# Fitting a nanobody to a bacterial nitroreductase

How does a binder grip a surface where hydrocarbon lies right beside charge? This site on a bacterial oxygen-insensitive NADPH nitroreductase mixes leucine and valine with serine, lysine and glutamates, so a nanobody must balance shape, electrostatics and the cost of displacing water.

Target sequence: MIRDLVEKSRSFRGYDPSYRLTEPDLLELVDCARLTPSAMNRQPLKYYLAWEQEETATIQALTKWAGALQQVTLPHAGHYPPAFIVICQDIQISASLNAFLKDVGIAAQTMLLAAAEKGLGGCMVGNFVPESIREALGLPETLVPQLIVAVGKPDETVVLTGMPEDGSTAYYRDENDVHYVPKRPLAELVIPHTVVQAGADSRG

Starting nanobody: QVQLVESGGGLVQVGGSLRLSCVVSGSNFSDSWVGWYRQAPGKRREMVADITDTGLAVYAGSVKGRFTISRDNAKKTSYLQMNNVKPEDTGVYYCRLFSDDDYWGQGTQVTVSS

Co-folded model of the target and the binder:
């Protein structure tokens, strides 16, 4: 069920080094993303698939992870993602990058949910220099990297938790390297309805 | 406040060399990535080179083999060594600090003359 997939689909920053992915594995994820909504149905996104060790090591070195965690380098050495999907906008289709940021998020989340269904997981990585990724991968200037999706077999524990007493939404880890992600309660997120009555606009 | 100050720009003859410096203050420089960008009149700002906190450098194809980016964490400074310069290297060169936020310097003019 969709709720189970959403609960399983965590941002994982540690992967089983013995579990490799291949091009067919990644194509299956992109095929799901291909069917998602696009603004004006323009479909300007293109997907670069990386699963060979040299290329994934390059992408790993050109991304920054887990900026909110102090004194921890993630992923841990030896536990890097075995695969990446680089979501690019093709500016020959549309040069308006901001107009398609929603498309990027929808596609990325769809791929991660599809990965979760297969017992895999991943992470959306936004902390990179787009031009550096493009140059390192030999991509033409018409393909602008927007978001990188790491994919693999997770080998860390990520736990959803309630909000701490101080109201912080910051994720954190304990001494056993368990990663905690606070979630706001449902009631906090739903905007209450107000009834506007006739004559209520009279001010005293 | 994070501040980036570029220096070393000026006039250089075709085939010559020039070294740009970018001094950064008010940040954790050692954890940041540093980039050099340039903008010629009437053109878009383009990446020239980028260097990660671990020293991995990436170059635009137009400068690869001619320019070298480096960093000195003790001095909170990045350098762009420009060798064998060409007329198309003319432009304003900007330092970029990529960290939690994105910071830019004011730029330094480089003019390549025949």
């Amino acid at each position: 069920m969709i709720r189970d997939l959403v609960e399983k689909s965590r941002s994982f920053r540690g992967y089983d080094p013995s579990y490799r992915l291949t091009e067919p594995d990644l194509l299956e994820l992109v095929d799901c993303a291909r069917l998602t909504p696009s603004a004006m149905n323009r479909q300007p996104l293109k997907y670069y698939l990386a699963w060979e060790q040299e290329e994934t090591a390059t992408i790993q070195a050109l991304t920054k992870w887990a900026g909110a965690l102090q004194q921890v380098t993630l992923p841990h050495a030896g536990h890097y993602p075995p695969a990446f999907i680089v979501i690019c906008q093709d500016i020959q289709i549309s040069a308006s990058l901001n107009a398609f940021l929603k498309d990027v998020g929808i596609a990325a989340q769809t791929m991660l949910l599809a990965a979760a269904e297969k017992g895999l997981g991943g992470c959306m990585v936004g902390n990179f220099v787009p031009e550096s990724i493009r140059e390192a991968l030999g991509l033409p200037e018409t393909l602008v990297p927007q978001l990188i999706v790491a994919v693999g077999k997770p080998d860390e524990t990520v736990v959803l938790t309630g909000m701490p007493e101080d109201g912080s939404t910051a994720y954190y880890r304990d001494e056993n390297d368990v990663h905690y992600v606070p979630k706001r309660p449902l009631a906090e997120l739903v905007i209450p309805h107000t009834v506007v009555q006739a004559g209520a606009d009279s001010r005293g | 406040q994070v501040q980036l100050v570029e220096s070393g720009g000026g006039l250089v003859q075709v085939g010559g060399s020039l070294r740009l410096s970018c001094v950064v203050s008010g940040s954790n420089f050692s954890d940041s990535w540093v980039g050099w960008y340039r903008q010629a009149p009437g053109k878009r700002r383009e990446m020239v080179a980028d260097i990660t906190d671990t020293g991995l450098a990436v170059y635009a194809g137009s400068v690869k083999g001619r320019f070298t980016i480096s960093r000195d964490n003790a001095k909170k400074t990045s350098y762009l060594q420009m060798n064998n310069v060409k007329p198309e290297d003319t432009g304003v060169y900007y330092c970029r600090l990529f960290s939690d936020d994105d910071y830019w310097g004011q730029g330094t003019q480089v003019t390549v003359s025949s």

All structures and binding changes here come from prediction, not measurement. Numbering runs sequentially along each chain. Each candidate is made from, and compared with, the incumbent, the best design so far. Mutations are always in the nanobody.

## The CDR loops and their partners

What follows from Ser99→Trp, when this CDR3 serine only grazes the target's Asn127? The modelled interface deteriorates, and the starting design remains the incumbent. Tryptophan merely brushes target Lys64 and Asn127, which suggests that it adds bulk without finding a pocket.

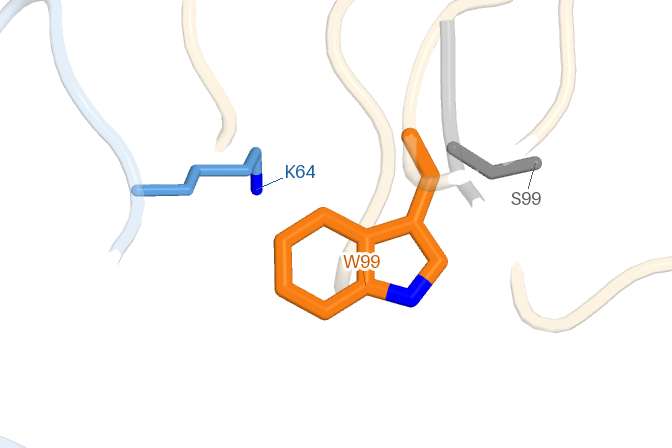
Ser99→Trp beside target Lys64, with the old side chain gray, the new one orange and the target blue. These views use one predicted model apiece and draw its polar contacts as dashes; the text follows the consensus of the predictions, so the two can differ.

How does Val58→Ala/Phe98→Tyr/Ser99→Pro fare? In CDR2, Val58 rests against the target's helical Leu62, Ser132 and Glu135. In CDR3, Phe98 covers target loop residues Asn127, Phe128 and Val129, while Ser99 grazes Asn127. The combination is predicted to be very harmful and is dropped. No reliable binding arrangement emerges. Lost valine packing, an added hydroxyl or proline's backbone constraint could each be responsible.

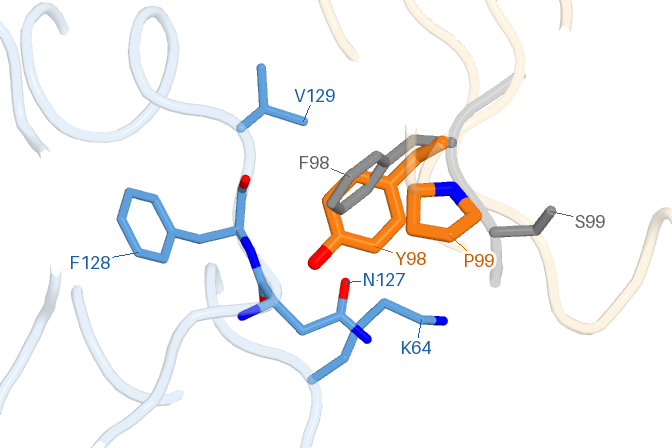
Phe98→Tyr/Ser99→Pro laid onto the incumbent's pose, near target Lys64, Asn127, Phe128 and Val129.

Does Thr54→Gly matter, at a CDR2 position with no lasting target contact? It is predicted to be harmless but no advance, so threonine stays. Glycine makes no steady contact either, so there is probably little to gain or lose.

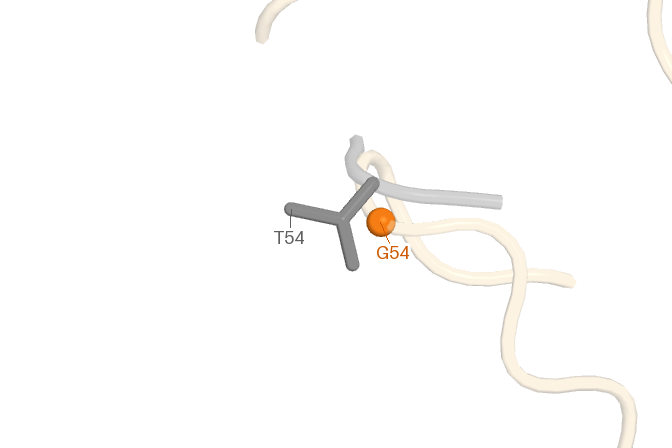
Thr54→Gly, with no target residue near enough to draw.

What does Trp33→Lys do in CDR1, where the indole lies against target Leu62, Thr63, Lys64 and Val129? It is expected to reduce affinity sharply and is rejected. The nanobody can no longer be placed with confidence, plausibly because a broad ring gives way to a flexible cation near the target's own lysine.

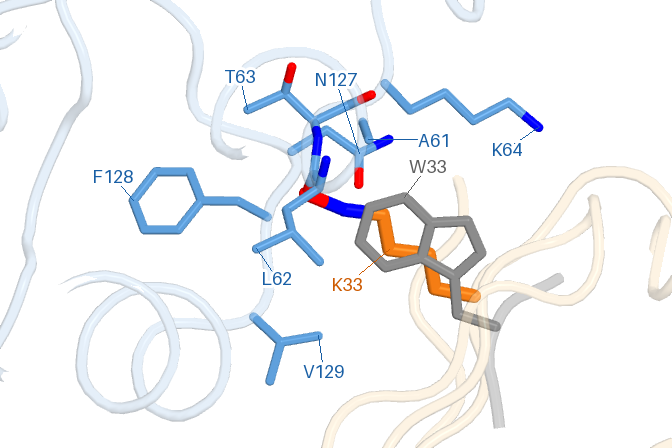
Trp33→Lys among target residues including Leu62, Thr63, Lys64 and Val129.

And Val58→Tyr, which enlarges the side chain touching target Leu62, Ser132 and Glu135? The modelled interface deteriorates severely, so valine stays. There is no dependable pose to inspect, but the space against these helices may be too tight for a ring.

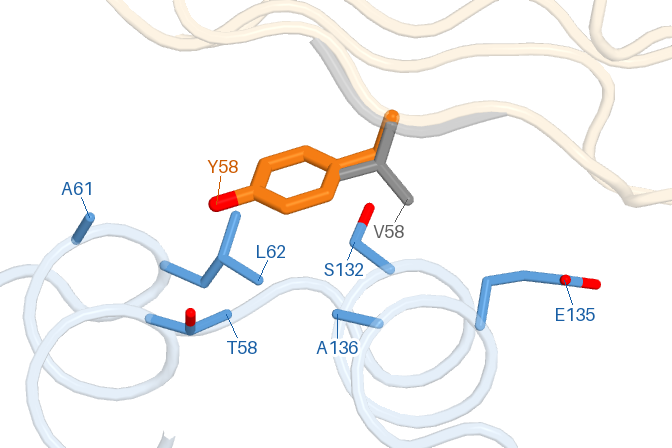
Val58→Tyr laid onto the incumbent's pose, near target Leu62, Ser132, Glu135 and Ala136.

What happens when Phe98→Gly removes the ring covering target Asn127, Phe128 and Val129? Predicted affinity is about unchanged, and the incumbent stands. Glycine only skims Val129, while the nanobody's Trp33 gains contact with target Phe128, perhaps compensating. A residue with many neighbours need not be essential.

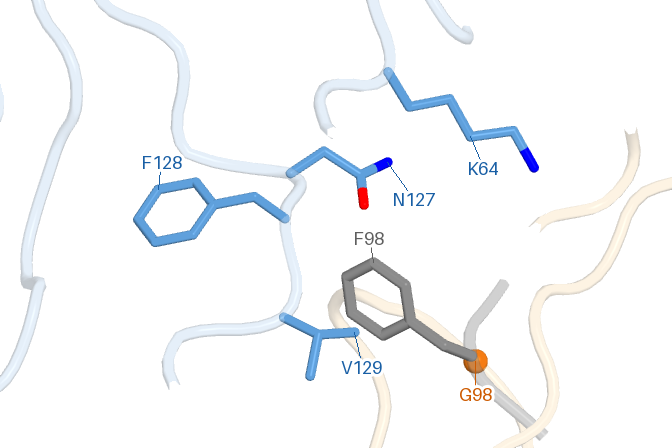
Phe98→Gly beside target Lys64, Asn127, Phe128 and Val129.

What comes of Ser32→Tyr/Trp33→Phe/Ala57→Thr? Of the old residues, only Trp33 steadily touches the target, at Leu62, Thr63, Lys64 and Val129. The modelled interface improves, and this candidate becomes the incumbent. Phe33 keeps those contacts except Val129, while Tyr32 and Thr57 make no steady ones.

Elsewhere, the nanobody's Asp53 forms a salt bridge with target Lys64, and its Asp100 meets target Gly67 and hydrogen-bonds to Asn127, although its Leu56 leaves target Ala61. The smaller ring may let the loops settle differently, but no single mutation can be credited.

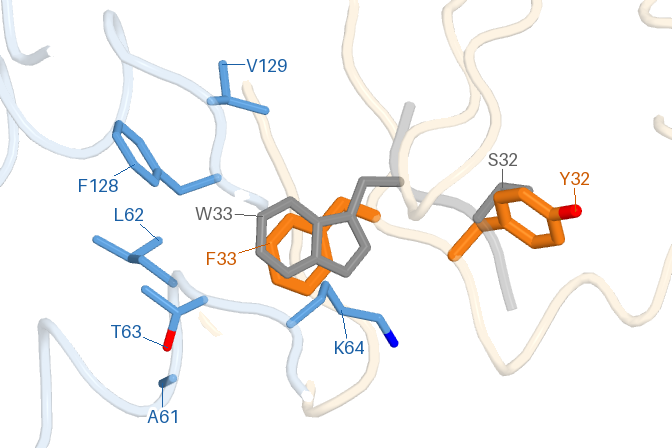
Ser32→Tyr/Trp33→Phe with target residues including Leu62, Thr63, Lys64 and Val129.

## CDR2 and CDR3 around the target's helices

How does Tyr59→His affect a CDR2 position that lightly touches target Glu135? The mutation is predicted to be neutral and is not kept. Histidine keeps that light touch, and the nanobody's Asp100 loses contact with target Gly67, apparently at little cost.

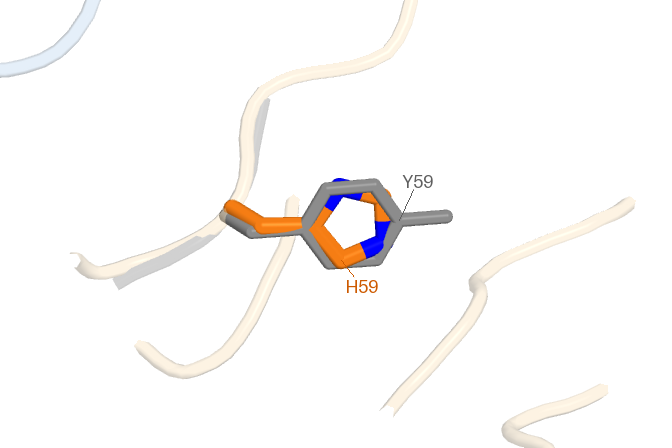
Tyr59→His, with no target residue within drawing distance.

What about Tyr59→Arg/Arg96→Trp/Ser99→Ala? In the incumbent, these residues only graze the target: Tyr59 at Glu135, Arg96 at Val129, and Ser99 at Lys64 and Asn127. The set is expected to reduce affinity greatly and is discarded. No convincing complex forms, which such light contacts do not explain. Arg96 pairs with target Glu131 in the starting design, so its charge might still matter, but its effect is not isolated.

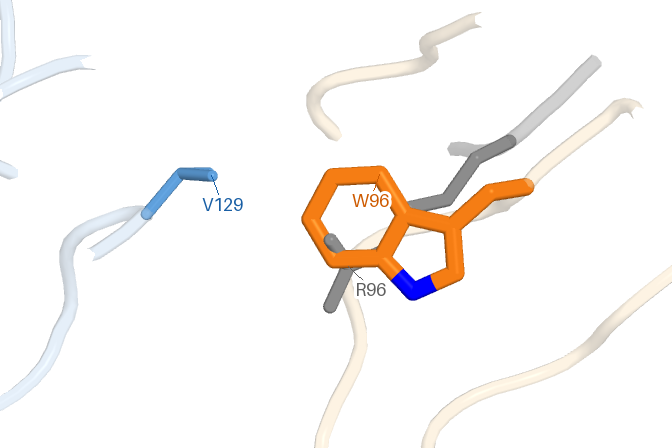
Arg96→Trp beside target Val129.

Where does Asp50→Val/Arg96→Thr/Asp100→Leu lead? Asp50 in CDR2 hydrogen-bonds to target Ser132, Arg96 skims target Val129, and Asp100 touches target Gly67 while bonding to Asn127. The modelled interface deteriorates badly, and the incumbent holds.

Val50 sits against target Val129 and Ser132, but Thr96 and Leu100 find no steady partners. The nanobody's Leu56 regains target Ala61, while its Val58 loses target Glu135 and its Phe98 loses target Asn127. Weaker CDR3 anchoring is a plausible cause, and valine's own effect remains unknown.

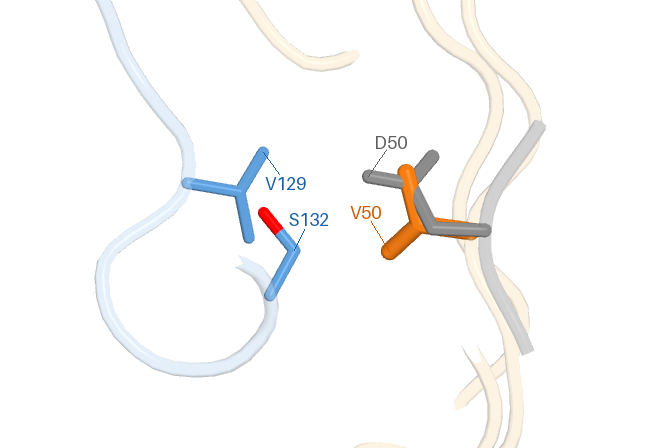
Asp50→Val beside target Val129 and Ser132.

Does branching matter in Leu56→Ile, where the CDR2 leucine leans on target Leu62? This mutation is predicted to be harmful, so leucine stays. Isoleucine makes only glancing contact with target Ala61 and Leu62, and the nanobody's Asp100 loses target Gly67. Branching nearer the backbone probably fits this helix less closely.

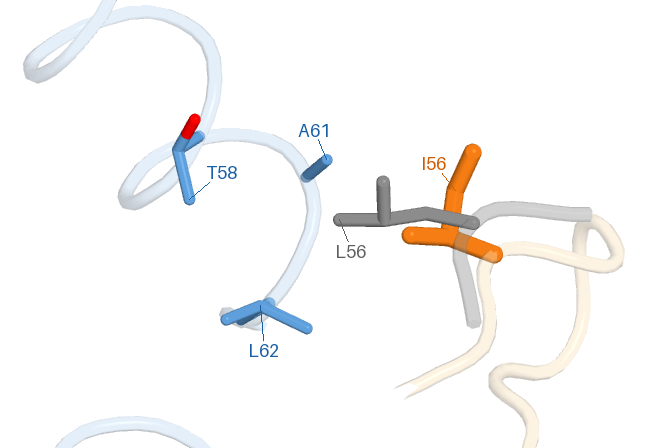
Leu56→Ile beside target Thr58, Ala61 and Leu62.

What results from Asp50→Phe, which replaces the hydrogen-bond partner of target Ser132 with a ring? It is expected to enhance affinity greatly, giving a new incumbent. Phe50 nestles against target Leu62, Val129 and Ser132. The nanobody's Leu56 reaches target Thr58, its Val58 trades target Ser132 for Ala136, and its Asp100 leaves target Gly67.

Burying a carboxylate is costly, and a hydrogen bond may not repay that cost. Phenylalanine likely avoids the penalty while bridging the target's Leu62 and Val129, a span that valine does not achieve in the earlier combination.

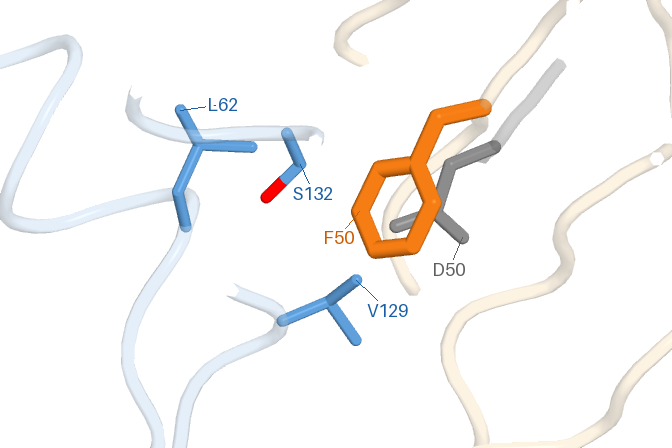
Asp50→Phe with target Leu62, Val129 and Ser132.

## CDR1, CDR2 and the target's charged residues

How does Val58→Lys fare, with the valine now against target Leu62, Glu135 and Ala136? It is predicted to be very harmful and is set aside. No trustworthy pose remains, despite the possibility of pairing with Glu135. As with tyrosine, the likely trouble is a large side chain in a small space.

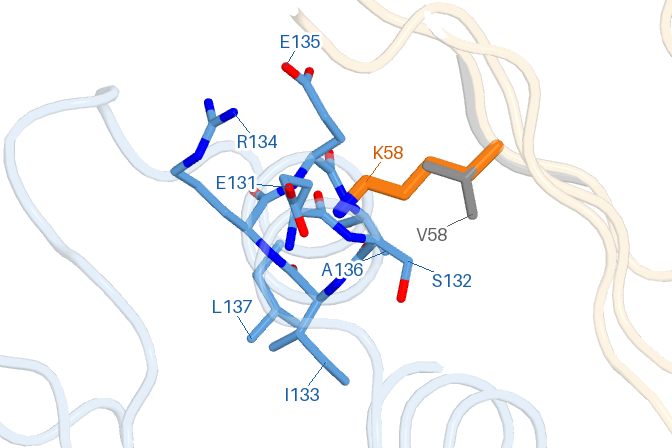
Val58→Lys laid onto the incumbent's pose, beside the target stretch from Glu131 to Leu137.

What does Asp53→Arg do to the CDR2 position that forms a salt bridge with target Lys64? The modelled interface deteriorates sharply, so aspartate stays. Arginine puts a positive charge near Lys64. The nanobody's Ser99 gains a hydrogen bond to that lysine, but its Asp31 and Phe33 lose their hold on it, and its Leu56 leaves target Thr58. Repulsion probably unsettles the whole cluster.

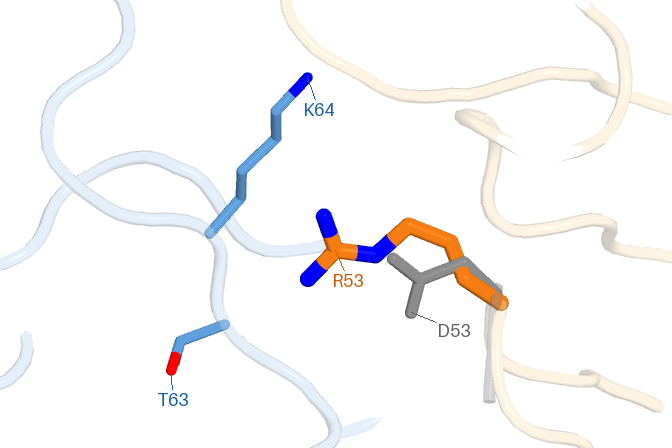
Asp53→Arg beside target Thr63 and Lys64.

What follows from Phe33→Leu/Leu56→Ile/Val58→Arg? Phe33 meets target Leu62, Thr63 and Lys64; Leu56 meets target Thr58, Ala61 and Leu62; and Val58 meets target Leu62, Glu135 and Ala136. The combination is expected to reduce affinity severely and is dropped. Its placement is uncertain, perhaps because the packing around target Leu62 changes from several sides at once. Earlier single mutations cast suspicion on nanobody positions 56 and 58, but the blame cannot be divided.

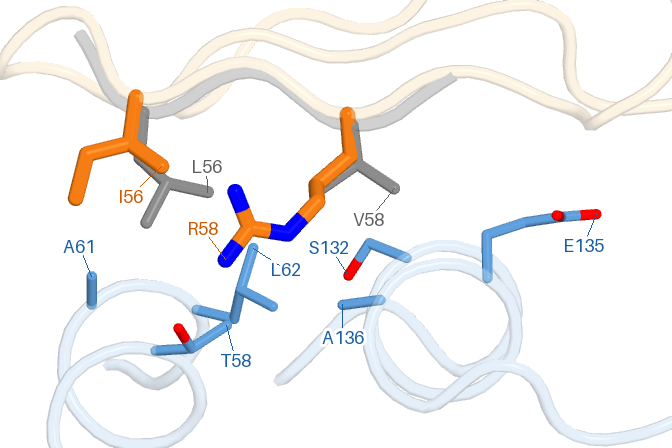
Leu56→Ile/Val58→Arg laid onto the incumbent's pose, near target Thr58, Ala61, Leu62 and Glu135.

Does extra length matter in Asp31→Glu, where the CDR1 residue makes a backbone hydrogen bond to target Lys64? The mutation is predicted to be harmless, with no clear gain, and is not adopted. The bond persists, presumably because a backbone interaction depends little on side-chain length.

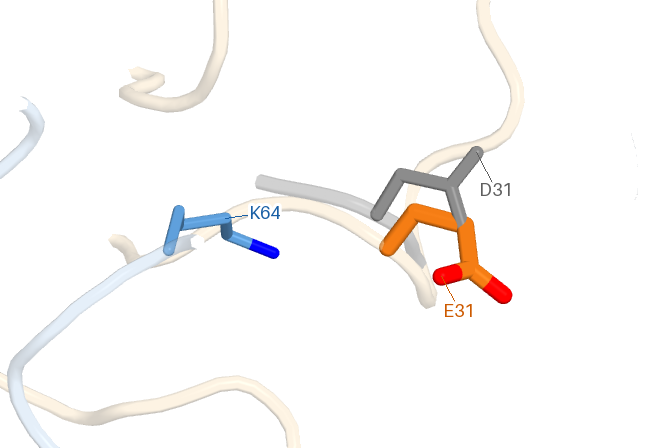
Asp31→Glu beside target Lys64.

## The whole interface

The best design carries Ser32→Tyr/Trp33→Phe/Asp50→Phe/Ala57→Thr. Its interface is confidently modelled and predicted to be far better than the starting one.

Final nanobody: QVQLVESGGGLVQVGGSLRLSCVVSGSNFSDYFVGWYRQAPGKRREMVAFITDTGLTVYAGSVKGRFTISRDNAKKTSYLQMNNVKPEDTGVYYCRLFSDDDYWGQGTQVTVSS

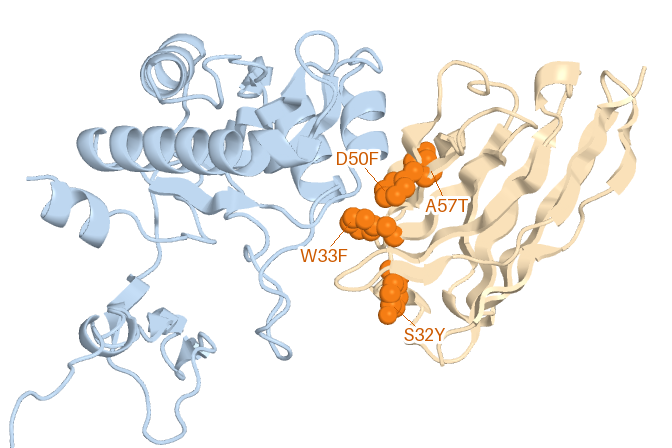
The final complex, with the target pale blue, the nanobody pale orange and the mutated side chains as orange spheres.

The predictions favor a fitted hydrophobic cluster around target Leu62. On the nanobody, this means phenylalanine at 50 reaching across to target Val129, an aromatic ring at 33, leucine at 56 and a compact valine at 58. Framework residues Tyr37 and Met47 add contacts around target Glu131, though neither is tested by mutation.

Around that cluster, the predictions favor polar partners: the nanobody's Asp53 and a backbone bond from its residue 31 for target Lys64, and its Asp100 for target Asn127. Nanobody positions 31, 54, 59 and 98 each tolerate the single mutation tried. The choices to avoid are positive charge at 33 or 53, large side chains at 58, isoleucine at 56 and tryptophan at 99. Replacing the nanobody's Arg96 or Asp100 also looks risky, though that evidence comes only from combined mutations.